# Side-chain preferences along a minibinder interface

The binder covers a broad surface of β-strands and adjoining loops, where hydrophobic side chains lie among polar and charged ones. This surface belongs to an organic solvent tolerance-like N-terminal domain-containing protein from Alphaproteobacteria. All structures and outcomes here are computed predictions, not laboratory measurements.

Target sequence: MHTLFTKAPDIMSRKHTSTLMIMAALSLGAVAPQAWAQLSPKRGPISIGSDDFAASEPERLQTYTGRVEILQDNTRLRADNVKMFHGTKPGGTGWGEVDRIEANGNLYFVNGTQVIKGDKAVYTSADDTMVVTGDVIVTQGENVMTGNRLVYNVAAGRTTMDATPGTQSKGRVRAVLYPDSKPAQ

Starting 70-residue binder: QSDSLSKETGKAFVELLKIAANYSKKGKAIFNPPDDSEEFWKDTIKKLKKKFIKAFGGDPEELNRYFSDD

Structure prediction before any mutation:
């Protein structure tokens, strides 16, 4: 189970059997992927892939493990592990809204020319805050910033980047920003 | 200015996570990653590394800490 699962049996099953059968039956090979990719510029379907998935009803927890990918439109995320912790509904049964999301290990987020790289991200709904930690890189186009703790507060619209002494940034936040012309070298 | 850079990127990140959690809870997520996933991430990491080197230099020790392979 583990080795076969970690070698992406879902990808192999999807690519080898289902795709060929569908293309042969429909005669035009690009139809299904194009339907996924984009009939609506605002919201396409959510794809989540991983080597393993587990759901725990007592903890109201979904865990995606191994080469986790989350994709919608032009927005993609990759991590080694993603955990989604849910609260309870008012009235006491079933899963409520998400309380916390953790993405751990080899974390990359991409939206066009926007990239965040880090080791871990934690979103907490109680204060509507995301914290990315580790060797953090943020880019927007050619602009680049580094540190080791990025905090984004959604409700307040605040973003901070910190740097801890003895880390990659040598205790300092670093950035190179390119206005409208070539940056000085 | 650096706040603007982080704010836009962080906003998109939070939105993706929240939407994914909502769809996953409702059983509506579609488990079908794109065929080009491996190439996409190799290219993304390569481009990010180039931008890092352009901005901050190519010190091998620092590169290994940020980009521990491959």
């Amino acid at each position: 189970m583990h080795t076969l699962f970690t070698k992406a049996p879902d990808i192999m099953s999807r690519k080898h059997t289902s795709t060929l059968m569908i293309m042969a039956a429909l005669s035009l090979g690009a139809v299904a992927p194009q339907a996924w990719a984009q009939l609506s510029p605002k919201r396409g379907p959510i794809s989540i892939g991983s080597d393993d998935f587990a759901a725990s009803e007592p903890e109201r927890l979904q865990t995606y493990t191994g080469r986790v990918e989350i994709l919608q439109d032009n927005t993609r995320l990759r991590a080694d592990n993603v955990k989604m912790f849910h609260g309870t509904k008012p009235g006491g049964t079933g899963w409520g809204e998400v309380d916390r999301i953790e993405a751990n290990g080899n974390l990359y987020f991409v939206n066009g020319t926007q990239v965040i790289k880090g080791d871990k991200a934690v979103y907490t709904s109680a204060d509507d805050t995301m914290v990315v930690t580790g060797d953090v890189i943020v880019t927007q186009g050619e602009n680049v910033m580094t540190g080791n703790r990025l905090v984004y507060n959604v409700a307040a619209g605040r973003t901070t980047m910190d740097a801890t002494p003895g880390t990659q940034s040598k205790g300092r936040v670093r950035a190179v920003l390119y206005p409208d012309s070539k940056p000085a070298q | 200015q650096s706040d603007s850079l982080s704010k836009e990127t962080g906003k998109a990140f939070v939105e993706l996570l929240k939407i994914a959690a909502n769809y996953s809870k409702k059983g509506k997520a579609i488990f079908n990653p794109p065929d080009d996933s491996e190439e996409f991430w190799k290219d993304t990491i390569k481009k990010l590394k180039k931008k890092f080197i352009k901005a901050f230099g190519g010190d091998p020790e620092e590169l290994n800490r940020y980009f521990s392979d491959d």

Each candidate is made from, and compared with, the incumbent, the best design so far. Swapped residues and numbered helices belong to the binder; the partners they touch belong to the target.

## Hydrophobic contacts of helices 1 and 2

The first candidate combines I19N in helix 1, where isoleucine touches Ile46, with F56Y in helix 2, where phenylalanine covers Val144, Thr146 and Arg174 through Val176. The pair is predicted to be neutral. Asn19 hydrogen-bonds to Gln72, and Tyr56 to the backbones of Val144 and Arg174, perhaps only repaying the cost of displacing water.

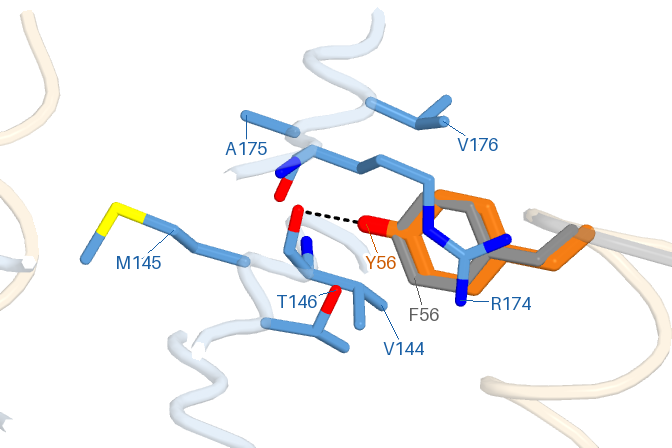
F56Y beside target Val144, Thr146 and Arg174, with the old side chain gray, the new one orange and target residues blue. Only one of the repeated predictions is pictured each time, with dashes for its possible hydrogen bonds; the description keeps to bonds found in a majority of the models.

S2F replaces an N-terminal serine that grazes Met145 and Leu177, and L48F a helix 2 leucine against Tyr108, Val115, Lys117 and Ile137. Computed binding holds steady. Phe2 settles around Val138 and Met145, and Phe48 adds Thr139, so extra contact alone seems insufficient.

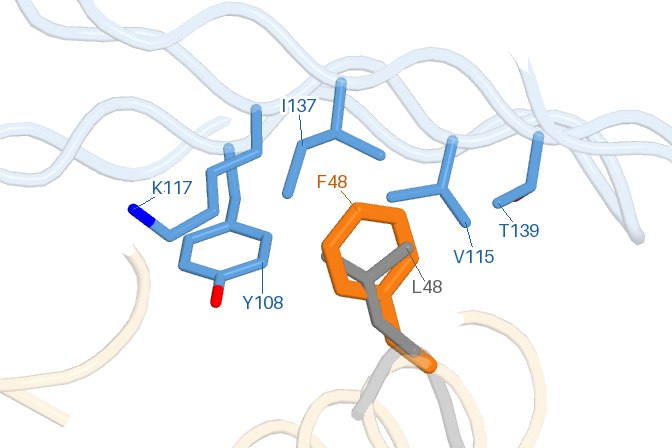
L48F among target Tyr108, Val115, Lys117, Ile137 and Thr139.

F13D and F56D replace two rings, the first lying in helix 1 among Leu77, Leu107, Phe109, Ile116, Ala121 and Met130. This candidate is predicted to bind far more weakly. Neither aspartate finds a lasting partner and the binder shifts, probably because burying charge against nonpolar groups is costly.

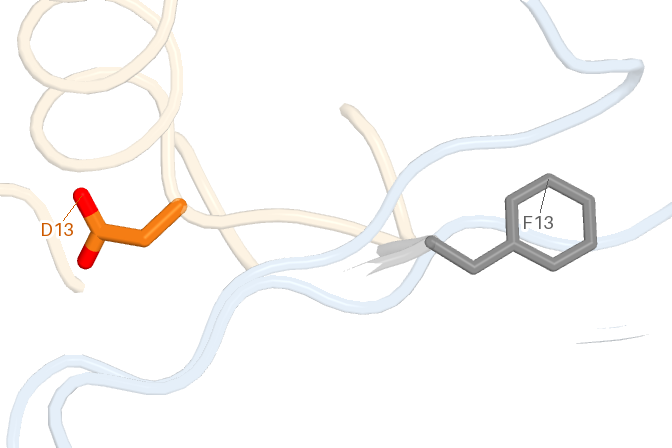
F13D, with the old binder overlaid on the new pose.

F13L and F56Q remove the same rings, and computed binding is essentially unchanged. Leu13 retains Phe109, Ile116 and Met130, while Gln56 hydrogen-bonds to Thr146. Neither ring appears indispensable, which points to charge as the likelier problem with the aspartates.

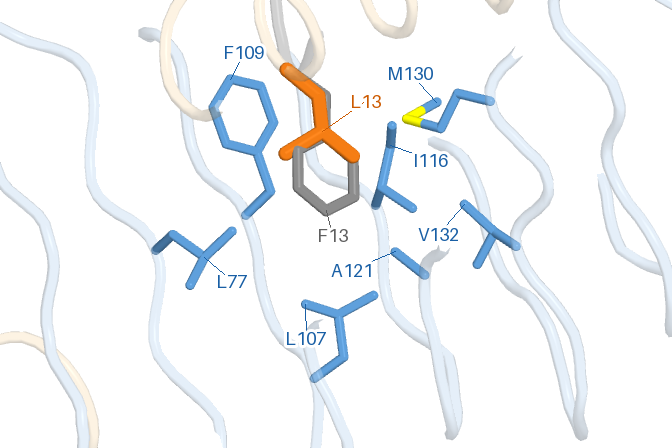
F13L amid target residues including Phe109, Ile116 and Met130.

## The N-terminal loop and the far end of helix 1

S4V alters a loop serine with no regular partner, and K25I a helix 1 lysine that touches His86 and Trp95 and hydrogen-bonds to the Gly96 backbone. The pair is predicted to be beneficial and is carried forward. Val4 meets Val138 and Asn143; Ile25 keeps both rings but loses the hydrogen bond. Nonpolar packing at either site could explain the gain, as could new contacts from binder Asn22 to Glu97 and Val98.

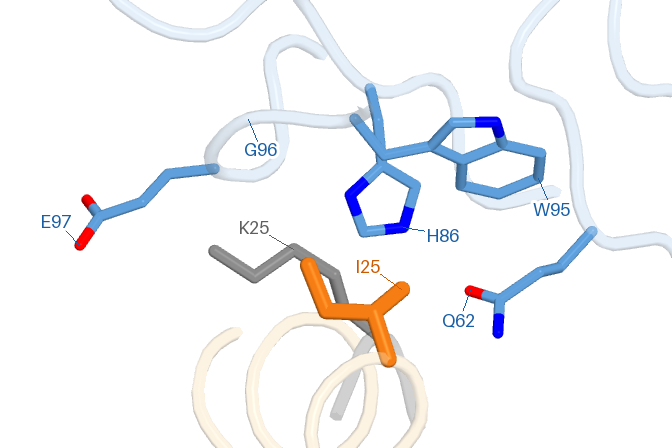
K25I beside target His86, Trp95 and Gly96.

I19N returns, now with Y23D one helical turn along. In the incumbent, Ile19 touches Arg43 and Ile46, while Tyr23 has no persistent contact. Computed binding goes up, and this candidate becomes the incumbent. Asn19 again hydrogen-bonds to Gln72, and Asp23 forms a salt bridge with Arg43, which loses its bridge to binder Glu15. The earlier neutral pair containing I19N suggests that the new charge pairing matters, although neither swap is tested alone.

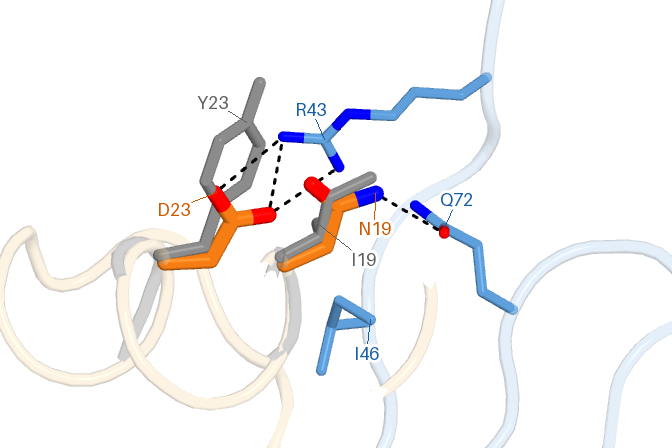
I19N and Y23D with target Arg43, Ile46 and Gln72.

## The target's strands and neighboring loops

G10L adds a side chain where helix 1 skims Tyr152 and Val154. Its companion, Y66L, replaces a helix 3 tyrosine against Asp135, Ile137 and Thr146. The predicted effect is neutral. Leu10 reaches Tyr152 and Thr159, while Leu66 loses Thr146 but keeps a backbone hydrogen bond to Lys117, which presumably needs no ring.

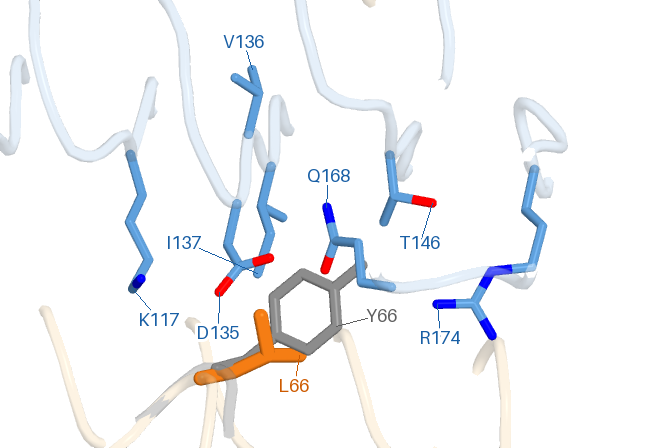
Y66L near target Lys117, Asp135, Ile137 and Thr146.

F13W enlarges the ring beside Phe109, while D23P replaces the aspartate paired with Arg43. Together they are predicted to be deleterious. Trp13 adds Ala121 and Val132, but Pro23 makes no sustained contact. The lost salt bridge, proline's disruption of helical hydrogen bonding and crowding by tryptophan are all plausible causes.

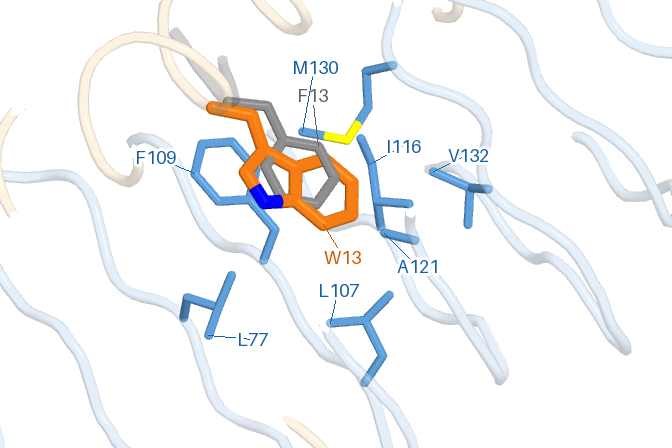
F13W among target residues including Phe109, Ala121, Met130 and Val132.

V4N changes the valine now touching Thr139, Gln140, Asn143 and Met145, and F40Q a helix 2 ring resting on Arg76 and Val110. Computed binding goes down. Asn4 only brushes Gln140, and Gln40 scarcely reaches Arg76, suggesting that amides replace nonpolar packing poorly at one or both sites.

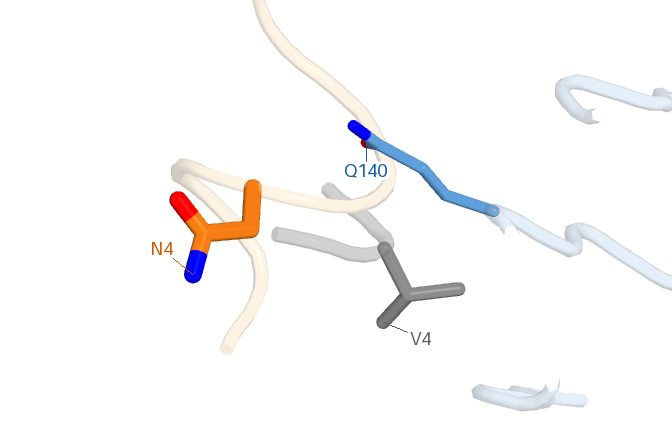
V4N near target Gln140, with the old binder overlaid on the new pose.

A12R extends a helix 1 alanine that lightly touches Phe109 and Asn111, while E62Q removes the charge from a helix 3 glutamate paired with Arg174. Predicted binding stays level. Arg12 lies against Asn111, and Gln62 hydrogen-bonds to Arg174, possibly standing in for the salt bridge.

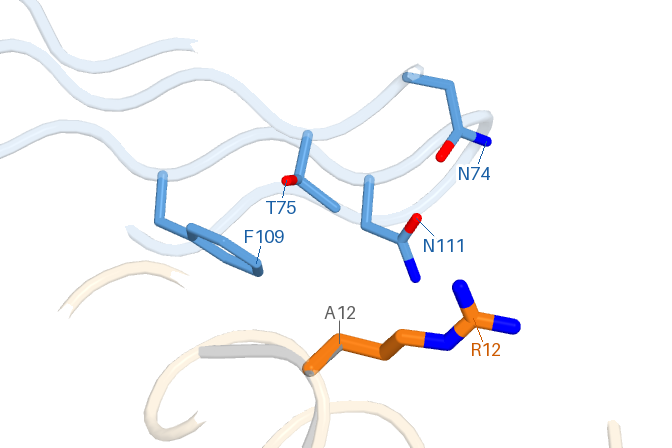
A12R beside target Asn74, Thr75, Phe109 and Asn111.

## Binder loops and the start of helix 1

D3N alters an aspartate that touches Gln140 and Pro183 and hydrogen-bonds to the Ala184 backbone; F31I alters a loop ring against Ile48 and Tyr64. This pair is predicted to be neutral. Asn3 and Ile31 keep only glancing contact, with Gln140 and Ile48 respectively, so the contacts do not explain the tolerance.

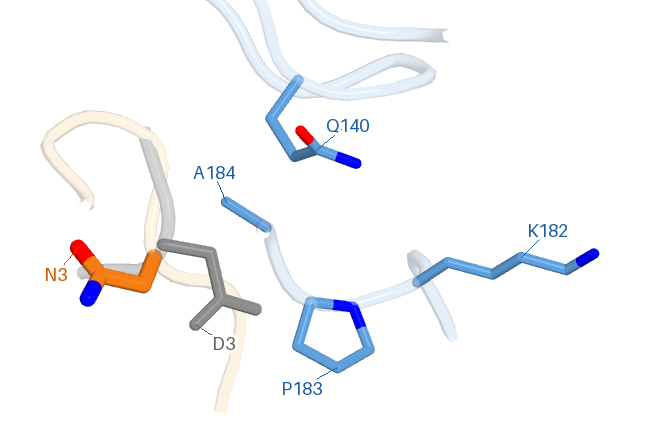
D3N with target Gln140, Lys182, Pro183 and Ala184.

Early in helix 1, K7S replaces a lysine beside Gly157, and T9M a threonine that touches Ile116 and hydrogen-bonds to Gln114. Computed binding hardly moves. Ser7 still meets Gly157, while Met9 gains Val138 and loses the hydrogen bond, perhaps an even exchange.

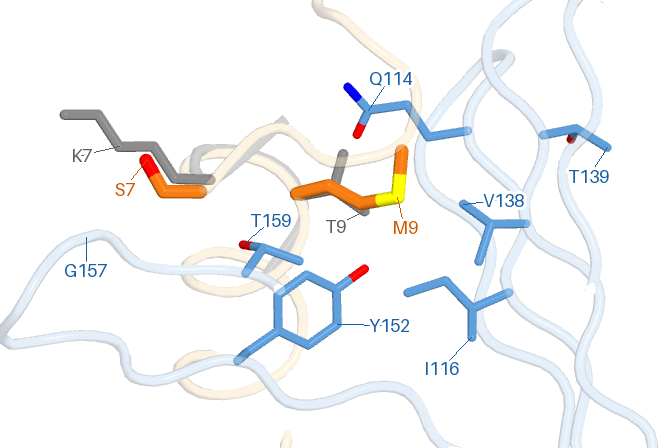
T9M and K7S near target Gln114, Ile116, Val138 and Gly157.

A29I and I30V lie in the loop after helix 1, where Ala29 touches Ile46, and Ile30 touches Pro45 and pairs its backbone with Ile46 and Ile48. The candidate is predicted to bind about as tightly as the incumbent. Ile29 adds Ile48 and Val30 adds Ser47. The backbone pairing survives and may matter more than side-chain size.

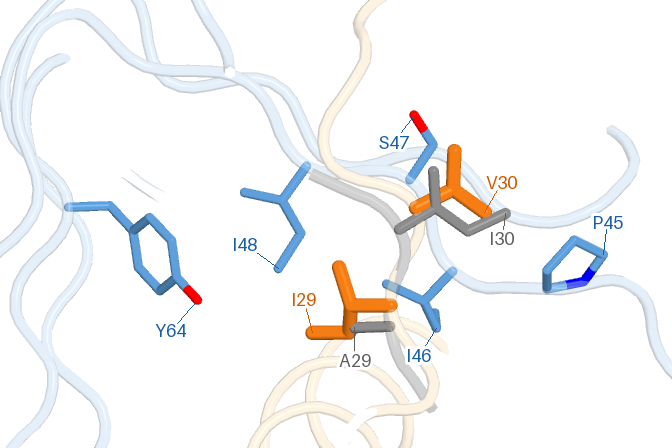
I30V and A29I along target Pro45, Ile46, Ser47 and Ile48.

## The faces of helices 1 and 2

I25H changes the isoleucine against His86 and Trp95. W41K replaces a helix 2 tryptophan that hydrogen-bonds to Glu69 and contacts Arg76, Leu77, Arg78, Tyr108 and Val110. The result is predicted to bind more weakly. His25 keeps both partners, whereas Lys41 retains only the similarly charged Arg78. Lost packing and repulsion there are the likelier causes, though the swaps are not separated.

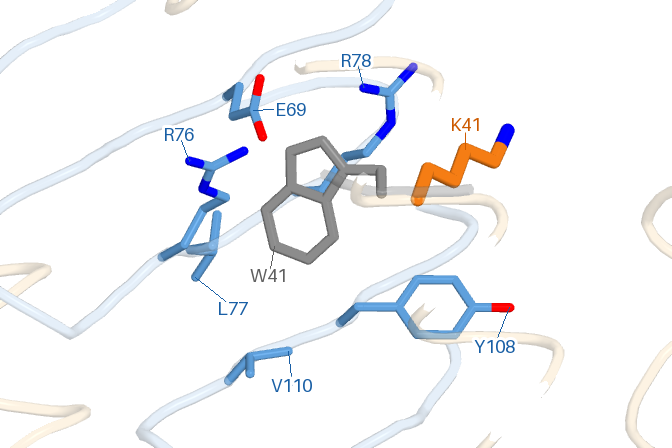
W41K among target residues including Glu69, Arg78 and Tyr108.

In helix 1, V14M lengthens a residue touching Tyr123, Met130 and Val154, while N22G removes one contacting Glu97 and the Val98 backbone. No clear change in binding is predicted. Met14 adds Asp128 and Gly22 loses both partners; the effects may be small or may cancel.

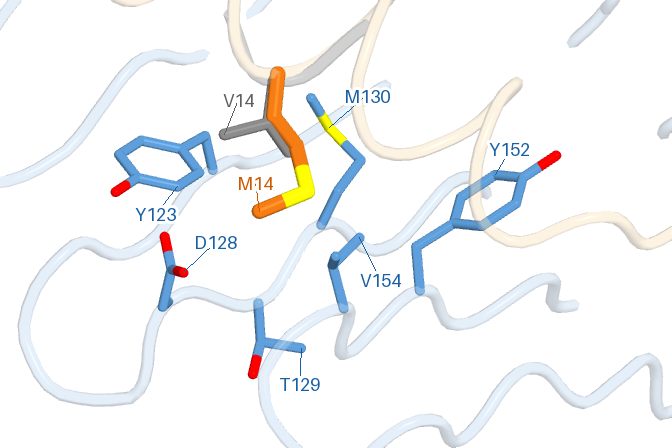
V14M beside target Tyr123, Asp128, Met130 and Val154.

L17F enlarges a helix 1 leucine against Leu77, Ile101 and Met130, and K51V replaces a helix 2 lysine hydrogen-bonded to the Gly141 backbone. Computed binding remains comparable. Phe17 adds Ala103, Ala121 and Tyr123, while Val51 meets Glu142 and Val144. Losing the hydrogen bond and some neighboring contacts may offset these additions.

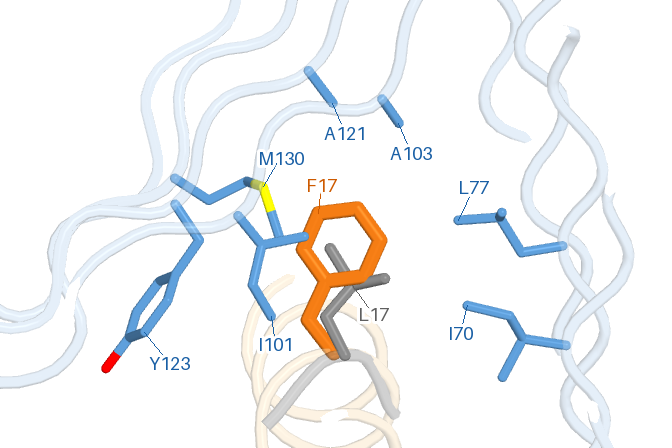
L17F among target residues including Leu77, Ile101, Tyr123 and Met130.

K7E reverses the charge beside Gly157, and K46R changes a helix 2 lysine without a stable partner. Their combined effect is predicted to be neutral. Glu7 still touches Gly157 and Arg46 remains unengaged, suggesting that neither site is selective.

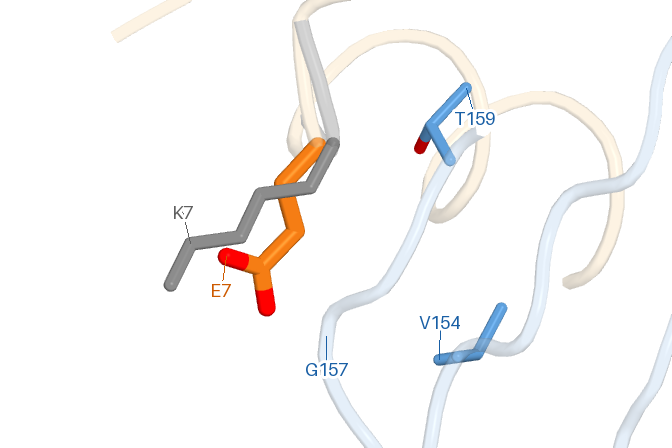
K7E near target Val154, Gly157 and Thr159.

## The interface as a whole

The best design is the sixth candidate, carrying S4V, I19N, Y23D and K25I. It is predicted to bind far more tightly than the starting binder, with a confidently modelled interface.

Final sequence: QSDVLSKETGKAFVELLKNAANDSIKGKAIFNPPDDSEEFWKDTIKKLKKKFIKAFGGDPEELNRYFSDD

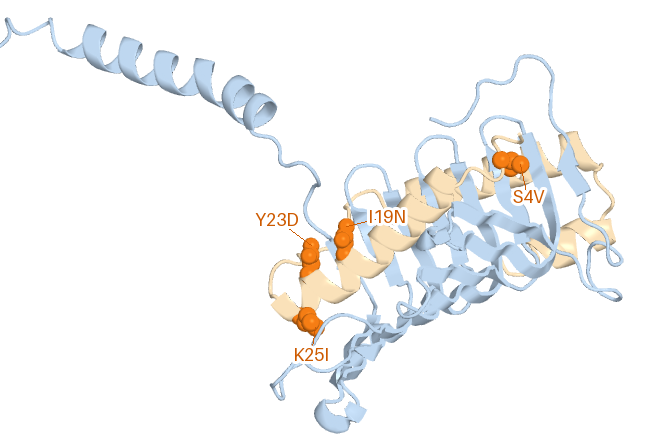
The final complex, with the target pale blue, the binder pale orange and side chains that differ from the start as orange spheres.

The predictions favor a binder that covers the target's strands with nonpolar side chains: Phe13, Val14, Leu16 and Leu17 from helix 1, and Phe40, Trp41, Leu48 and Phe56 from helix 2. Between these helices, binder residue 30 pairs with the target backbone. There is some latitude, since leucine is tolerated at binder position 13, phenylalanine at 17 and 48, and tyrosine or glutamine at 56.

Around this core, the predictions favor binder Val4 together with Ile25 for packing, and Asn19 together with Asp23 to complement target Gln72 and Arg43. They disfavor aspartates at binder positions 13 and 56, amides at 4 and 40, tryptophan at 13 combined with proline at 23, and probably a positive charge at 41, beside target Arg78. Because every swap comes in a pair, each single-position preference remains an inference.